The target is a bacterial cold-shock protein.

Target sequence: MSQGTVKWFNPAKGYGFITPDEGGTDVFVHFSALDASLTRNGERNLAEGQRVEFQIISGQKGPQAEQVQLV

Starting binder sequence: SNPSLDELIALLAELQEAADEIVHLYFVDGIDVEDDGDFNFYEDMKAFADMMQAVEAGSATDAEIEEMKATTRKLIPKFRKKLAKLKEKKRRAQ

The two are predicted to dock like this:
Amino acid sequence: MSQGTVKWFNPAKGYGFITPDEGGTDVFVHFSALDASLTRNGERNLAEGQRVEFQIISGQKGPQAEQVQLV
Amino acid sequence: SNPSLDELIALLAELQEAADEIVHLYFVDGIDVEDDGDFNFYEDMKAFADMMQAVEAGSATDAEIEEMKATTRKLIPKFRKKLAKLKEKKRRAQ
């Protein structure tokens, strides 16, 4: 599990980027990768500056965040 | 007012519209097509996000604004070309 800070997240469209603590490029995150514990008012969302832990998974489109949870 | 920044914001809105549709087709509809070598999803989406953040923060210099306008003008057709391929594949799968 990596830790990082939400750089930017569009709650209306459900995607954004996380900046990992260990450095490297920012990691794409889609709302479908968010754990249910991130649900507020029936929606899975992130906020800029929010601290999260996550796994980086390689996919056809490149690396992306999965299993995103609050720290 | 800053007309150059206003132009950048308008260009980023065009780019965002295409980016939002690409993400929806990829992650909600499950539609994907091979990249044609010009489009790299993570790199191009990151460039878009970095420019959006810079505008929101108000930290860009005049020179950086001009550079971002040039980058955004280059990215818009790349995103639109990818989007058209995704829409065509979705239509054929219907």
């Amino acid at each position: 599990m990596s830790q990082g800070t939400v750089k930017w997240f569009n709650p209306a469209k459900g995607y954004g980027f996380i900046t990992p603590d260990e450095g490297g490029t920012d990691v794409f995150v889609h709302f479908s990768a968010l754990d249910a514990s991130l649900t507020r008012n029936g929606e899975r969302n992130l906020a800029e500056g929010q601290r999260v832990e996550f796994q980086i998974i390689s996919g056809q489109k490149g690396p992306q965040a999965e299993q995103v949870q609050l720290v | 007012s800053n007309p150059s920044l206003d132009e950048l914001i308008a260009l980023l809105a065009e780019l965002q519209e295409a980016a939002d549709e690409i993400v929806h087709l990829y992650f909600v509809d499950g539609i994907d097509v091979e990249d044609d070598g010009d489009f790299n999803f993570y790199e191009d989406m990151k460039a878009f996000a970095d420019m959006m953040q810079a505008v929101e923060a108000g930290s860009a210099t005049d020179a950086e604004i001009e550079e971002m306008k040039a980058t955004t003008r280059k990215l818009i057709p790349k995103f639109r070309k990818k989007l058209a391929k995704l829409k065509e594949k979705k239509r054929r799968a219907q």

All structures and effects on binding described here are computed predictions, not measurements.

In which direction does the binder mutation Phe41→Trp push predicted binding? Nowhere; it stays about level, and the starting binder remains the parent sequence, on which the next design is built. In the binder's second helix, either ring rests against the target's Phe28 and Lys61, so there seems to be room for a larger aromatic group. Contacts added elsewhere, including those of binder Phe48 and Met52 with target Trp8, bring no net benefit.

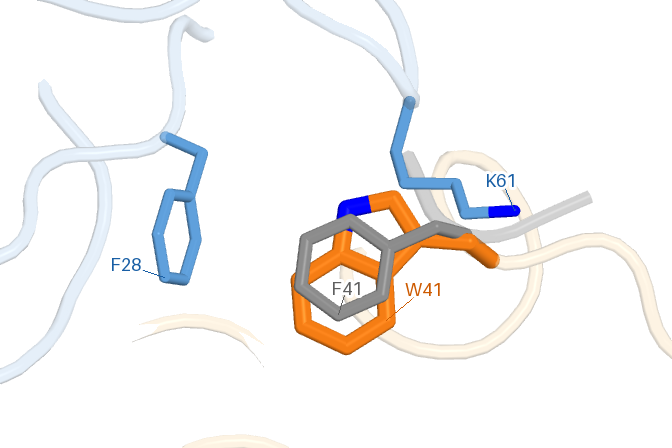
Phe41→Trp beside target Phe28 and Lys61, with the old side chain in gray, the new one in orange and target residues in blue. Here and below, any dashes link polar atoms that lie close in one sampled model; the discussion ignores those that don't recur across predictions.

How does Phe41→Tyr change affinity for the target? It is predicted to lower it sharply. The binder can no longer be placed on the target with confidence, so there are no new contacts to inspect. Since the larger tryptophan is tolerated, the likely trouble is tyrosine's hydroxyl, which may be poorly accommodated near target Phe28 and Lys61.

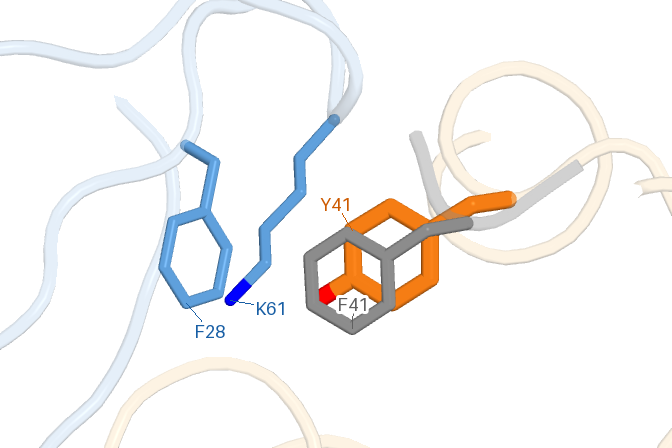
Phe41→Tyr, shown with target Phe28 and Lys61.

Does Val23→Gly leave binding unchanged? No, predicted binding falls steeply. Val23, in the binder's first helix, lies against target Tyr15, whereas the glycine design has no reliable bound structure. Glycine removes the nonpolar side chain and also tends to destabilize helices, and either effect could account for the loss.

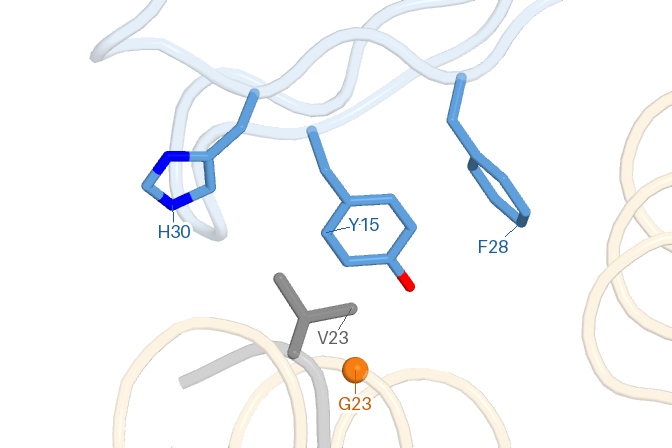
Val23→Gly, with target Tyr15, Phe28 and His30.

In which direction does Asp32→Tyr push binding? Neither way to speak of, in the prediction, so the parent sequence keeps Asp32. This binder loop residue forms a salt bridge with target Lys61. Tyrosine instead lies along target Gln60 and Lys61 and hydrogen-bonds to the Gln60 backbone, while Lys61 exchanges its contact with binder Phe41 for one with Phe27. The two arrangements appear to be worth about the same.

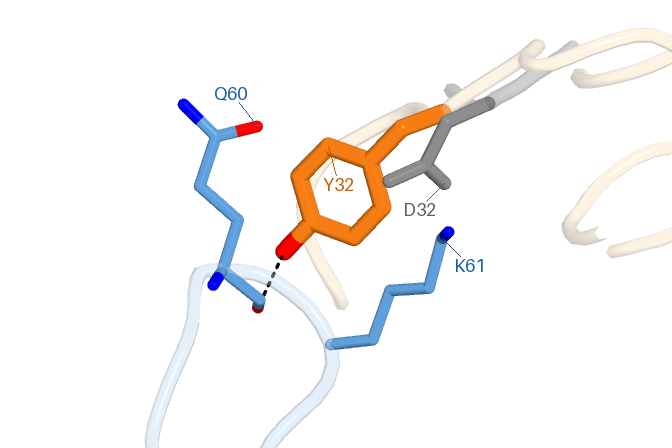
Asp32→Tyr, with target Gln60 and Lys61.

How does Phe27→Ile change affinity for the target? It is expected to leave it much the same, and the mutation is not kept. From the binder's first helix, isoleucine meets target Phe28 and His30 just as phenylalanine does, with some reshuffling of contacts elsewhere. This suggests that nonpolar bulk is enough here, even without an aromatic ring.

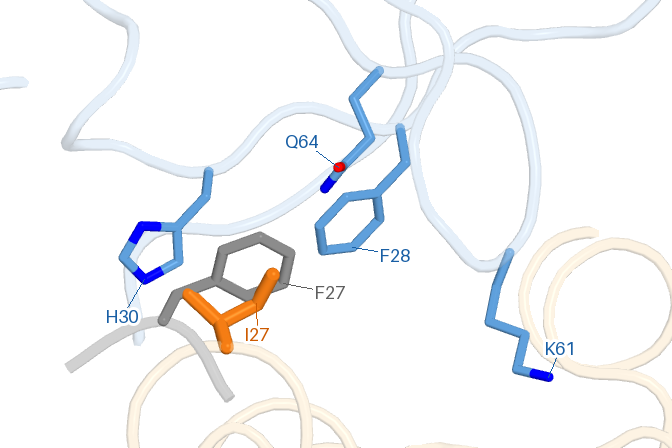
Phe27→Ile, with target Phe28, His30, Lys61 and Gln64.

Does Glu56→Ser leave binding unchanged? No, computed binding goes up, and this design becomes the parent sequence. Glu56, in the binder's second helix, holds a negative charge close to another on target Glu48. The short, neutral serine only grazes that residue, so relief of repulsion is the likely explanation. Binder Asp20 also gains a hydrogen bond to target Asn10, though that bond appears in earlier designs that fare no better than their parent.

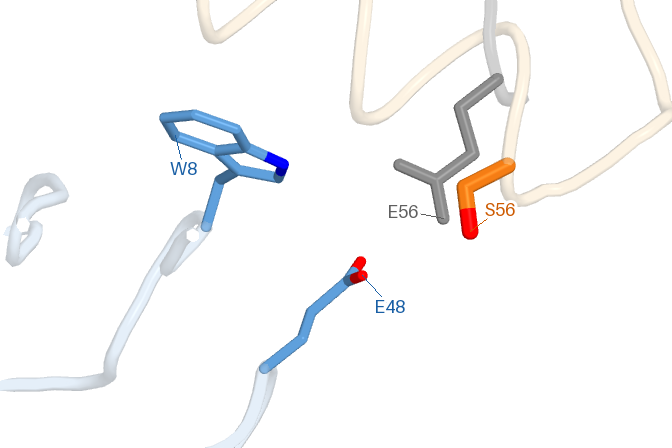
Glu56→Ser, with target Trp8 and Glu48.

In which direction does Tyr42→Trp push predicted binding? Downward. In the parent sequence, Tyr42 of the second helix touches target Phe28 and the stretch from Lys61 to Gln64, hydrogen-bonding to the backbone of Pro63 and Gln64. Tryptophan touches the same residues, but its hydrogen bonds go to the backbone of Lys61 and Gly62, and binder Phe41 loses contact with target Lys61. The bulkier ring may fit less comfortably and disturb its neighbor.

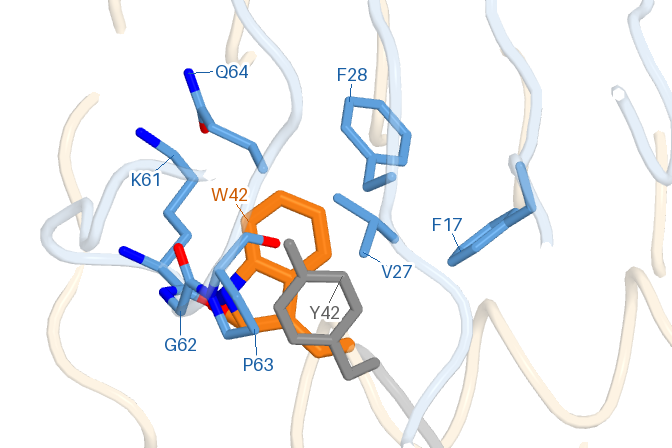
Tyr42→Trp, with target residues including Phe28 and Lys61 through Gln64.

How does Phe27→Gln change affinity for the target? Modelled affinity drops a long way. Binder Phe27 normally sits against target Phe28 and His30, and with glutamine no dependable complex emerges. Because isoleucine serves about as well as phenylalanine, the missing ring is unlikely to be the cause. More plausibly, a polar amide is a poor match for this aromatic patch.

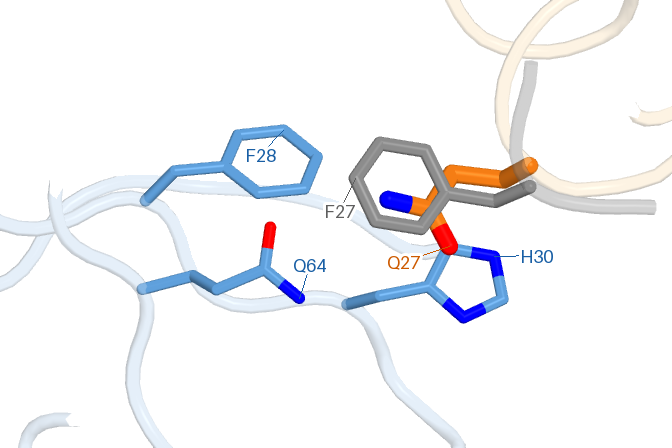
Phe27→Gln, with target Phe28, His30 and Gln64.

Does Met52→Glu leave binding unchanged? Yes, roughly, according to the prediction, and Met52 stays. The methionine, in the binder's second helix, leans on target Trp8, while glutamate finds no lasting partner. Elsewhere, among other shifts, binder Gln16 gains a hydrogen bond to target Tyr15, and binder Asp20 trades its bond to target Asn10 for a salt bridge with Lys13. Either the methionine contact is worth little or these changes make up for it.

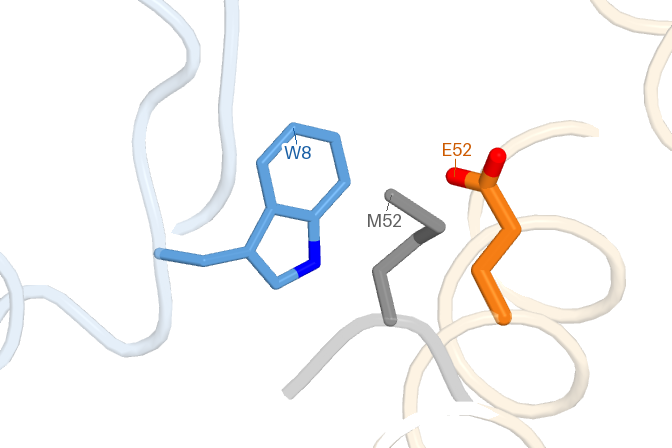
Met52→Glu, with target Trp8.

In which direction does Phe41→Tyr push binding now that the parent sequence carries Ser56? Steeply downward again, as computed. Phenylalanine still contacts target Phe28 and Lys61 in the parent, and the tyrosine design again lacks a trustworthy placement. Removing a charge conflict farther along the helix apparently does nothing to make the hydroxyl acceptable here.

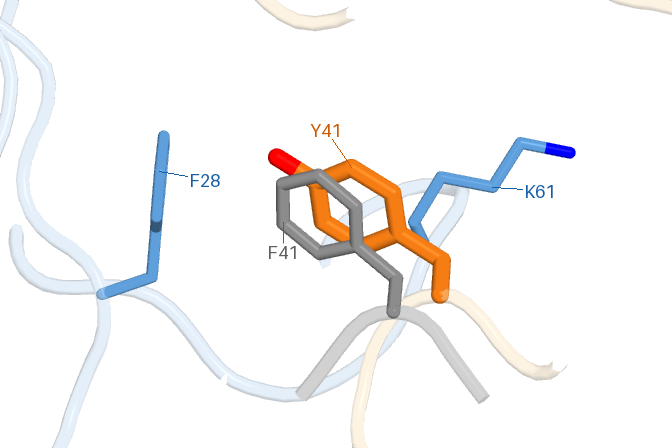
Phe41→Tyr, drawn with the target's Phe28 and Lys61.

How does Gln53→Ala change affinity for the target? It is predicted to raise it greatly, and Ala53 joins Ser56 in the parent sequence. Gln53, in the binder's second helix, touches target Lys7 and hydrogen-bonds both to its backbone and to target Glu48. Alanine keeps only the packing against Lys7, while binder Ser56 picks up a hydrogen bond to Glu48. Glutamine's bonds may not repay the cost of immobilizing a flexible side chain and stripping away its water, whereas alanine is compact and favors a helix.

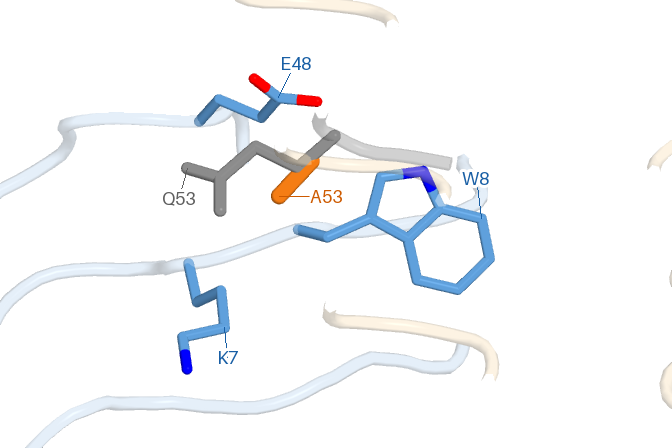
Gln53→Ala, with target Lys7, Trp8 and Glu48.

Does Tyr42→Arg leave binding unchanged? No, modelled binding becomes far weaker. Binder Tyr42 lies against target Phe28, Lys61, Gly62 and Pro63, with a hydrogen bond to the Pro63 backbone. Arginine gives up all of these and reaches only target Thr25. Together with the milder setback from tryptophan, this suggests that the site prefers an aromatic ring of about tyrosine's size to a flexible, charged chain.

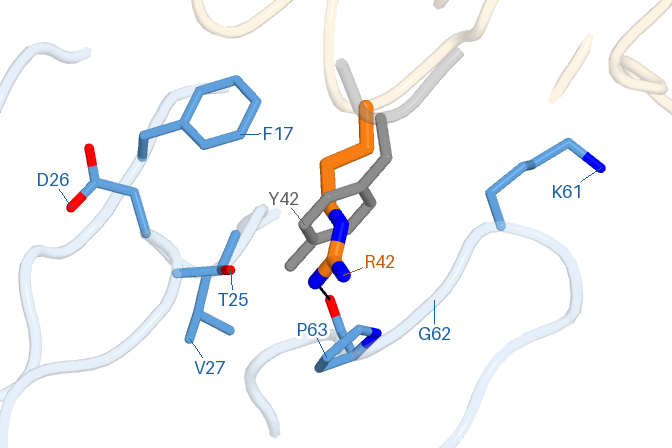
Tyr42→Arg, with target residues including Thr25, Lys61, Gly62 and Pro63.

In which direction does Phe48→Met push predicted binding? Downward, by a wide margin. From the binder's second helix, both side chains reach target Trp8 and Tyr15. Binder Tyr42 loses its hydrogen bond to the target's Pro63 backbone, but that also happens with Met52→Glu at no overall cost. The contacts thus leave the drop unexplained, although a flat, rigid ring may fit two aromatic partners better than methionine can.

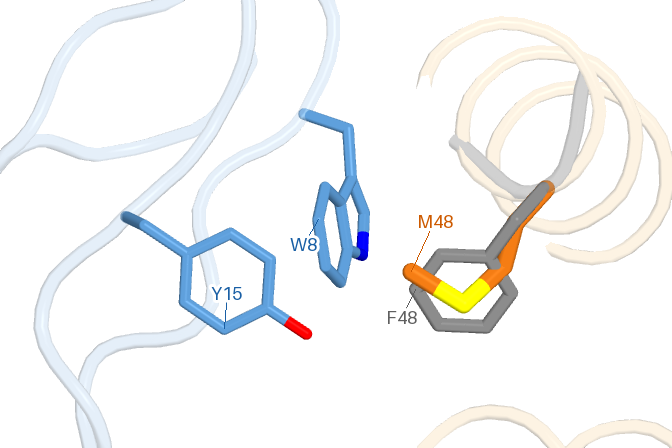
Phe48→Met, with target Trp8 and Tyr15.

How does Ala19→Leu change affinity for the target? It lowers computed affinity severely. Ala19, in the binder's first helix, just brushes target Tyr15, and leucine makes fuller contact. Binder Met45 also reaches target Phe28, but binder Asp20 loses its hydrogen bond to target Asn10, and binder Lys46 no longer rests against target Phe17 and Asp26. The larger side chain may act as a wedge, improving one contact while shifting others out of place.

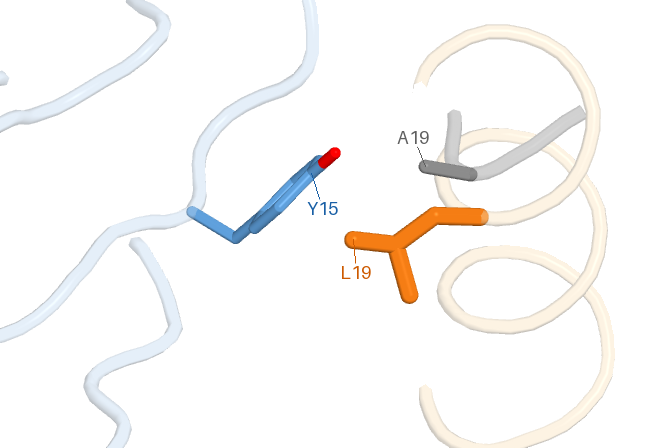
Ala19→Leu, with target Tyr15.

Does Asp50→Ser leave binding unchanged? Yes, predicted binding is about the same, so Asp50 is retained. This residue of the binder's second helix forms a salt bridge with target Lys7 but also sits near the negative target Asp26. Serine hydrogen-bonds to Lys7 and carries no charge. Nearby, binder Lys46 loses both its salt bridge with target Asp26 and its unfavorable approach to Lys7. Lost attraction and lost repulsion plausibly cancel.

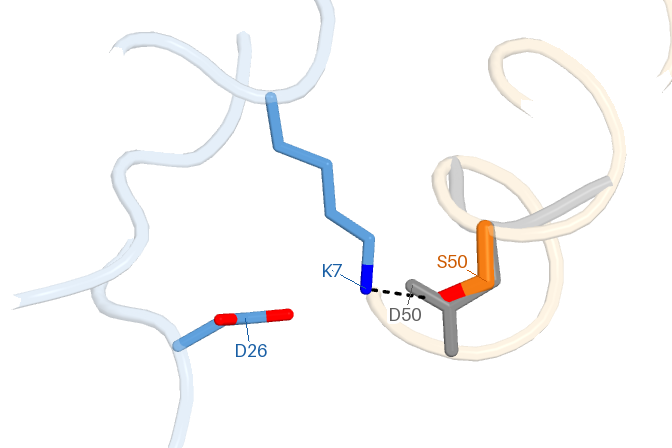
Asp50→Ser, with target Lys7 and Asp26.

In which direction does Asp20→Gln push binding? Strongly downward, in the prediction. Asp20, in the binder's first helix, hydrogen-bonds to target Asn10 and Tyr15 and lies against Lys13 and Tyr15. With glutamine, how the binder would sit is uncertain. A short, negative side chain probably suits these hydrogen-bond donors and the nearby lysine better than a longer, neutral one.

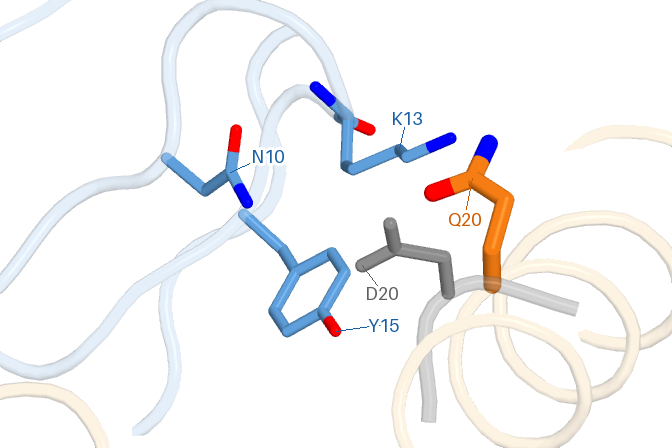
Asp20→Gln, with target Asn10, Lys13 and Tyr15.

How does Tyr26→Val change affinity for the target? It is expected to raise it, and the mutation is kept. Both side chains contact target Lys61 from the binder's first helix, so the differences lie around them. Binder Phe27 gains contact with target Gln64, and binder Val33 with Lys61, which loses its salt bridge to binder Asp32. Binder Tyr42 meets target Phe17, giving up Phe28 and its hydrogen bond to the Pro63 backbone. The smaller valine may let its neighbors settle into a better overall fit.

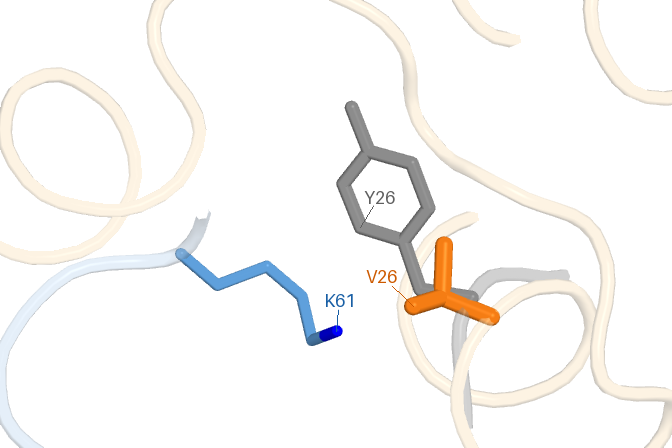
Tyr26→Val, with target Lys61.

The best design of the series carries Tyr26→Val, Gln53→Ala and Glu56→Ser. It is predicted to bind far better than the starting binder, and its interface is modelled with confidence.

Final binder sequence: SNPSLDELIALLAELQEAADEIVHLVFVDGIDVEDDGDFNFYEDMKAFADMMAAVSAGSATDAEIEEMKATTRKLIPKFRKKLAKLKEKKRRAQ

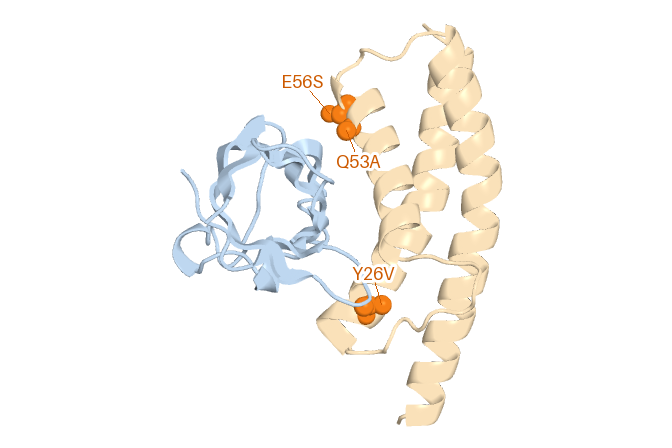
The final complex, with the target in pale blue, the binder in pale orange and the side chains of Val26, Ala53 and Ser56 as orange spheres.

Against this target, the predictions favor a binder that covers the exposed rings of Trp8, Tyr15, Phe17, Phe28 and His30 with well-fitted, largely nonpolar side chains. On the binder, Val23, Phe27, Phe41, Tyr42 and Phe48 appear to carry much of that interface, joined by the untested Met45 and Ala49, while Met52 seems dispensable. Position 27 accepts phenylalanine or isoleucine, and position 41 phenylalanine or tryptophan. Of the residues tried, valine does best at 23, tyrosine at 42 and phenylalanine at 48.

Around that core, the predictions favor aspartate at binder position 20, facing target Asn10, Lys13 and Tyr15. They also favor modest side chains at three other sites: valine at 26 beside target Lys61, alanine at 53 beside target Lys7, and neutral serine at 56 beside target Glu48. The salt bridges of binder Asp32 and Asp50 can each be traded for other contacts with little computed effect. The choices to avoid in the binder are extra bulk at 19, glutamine at 20 or 27, glycine at 23, tyrosine at 41, tryptophan or especially arginine at 42, methionine at 48, and a negative charge at 56.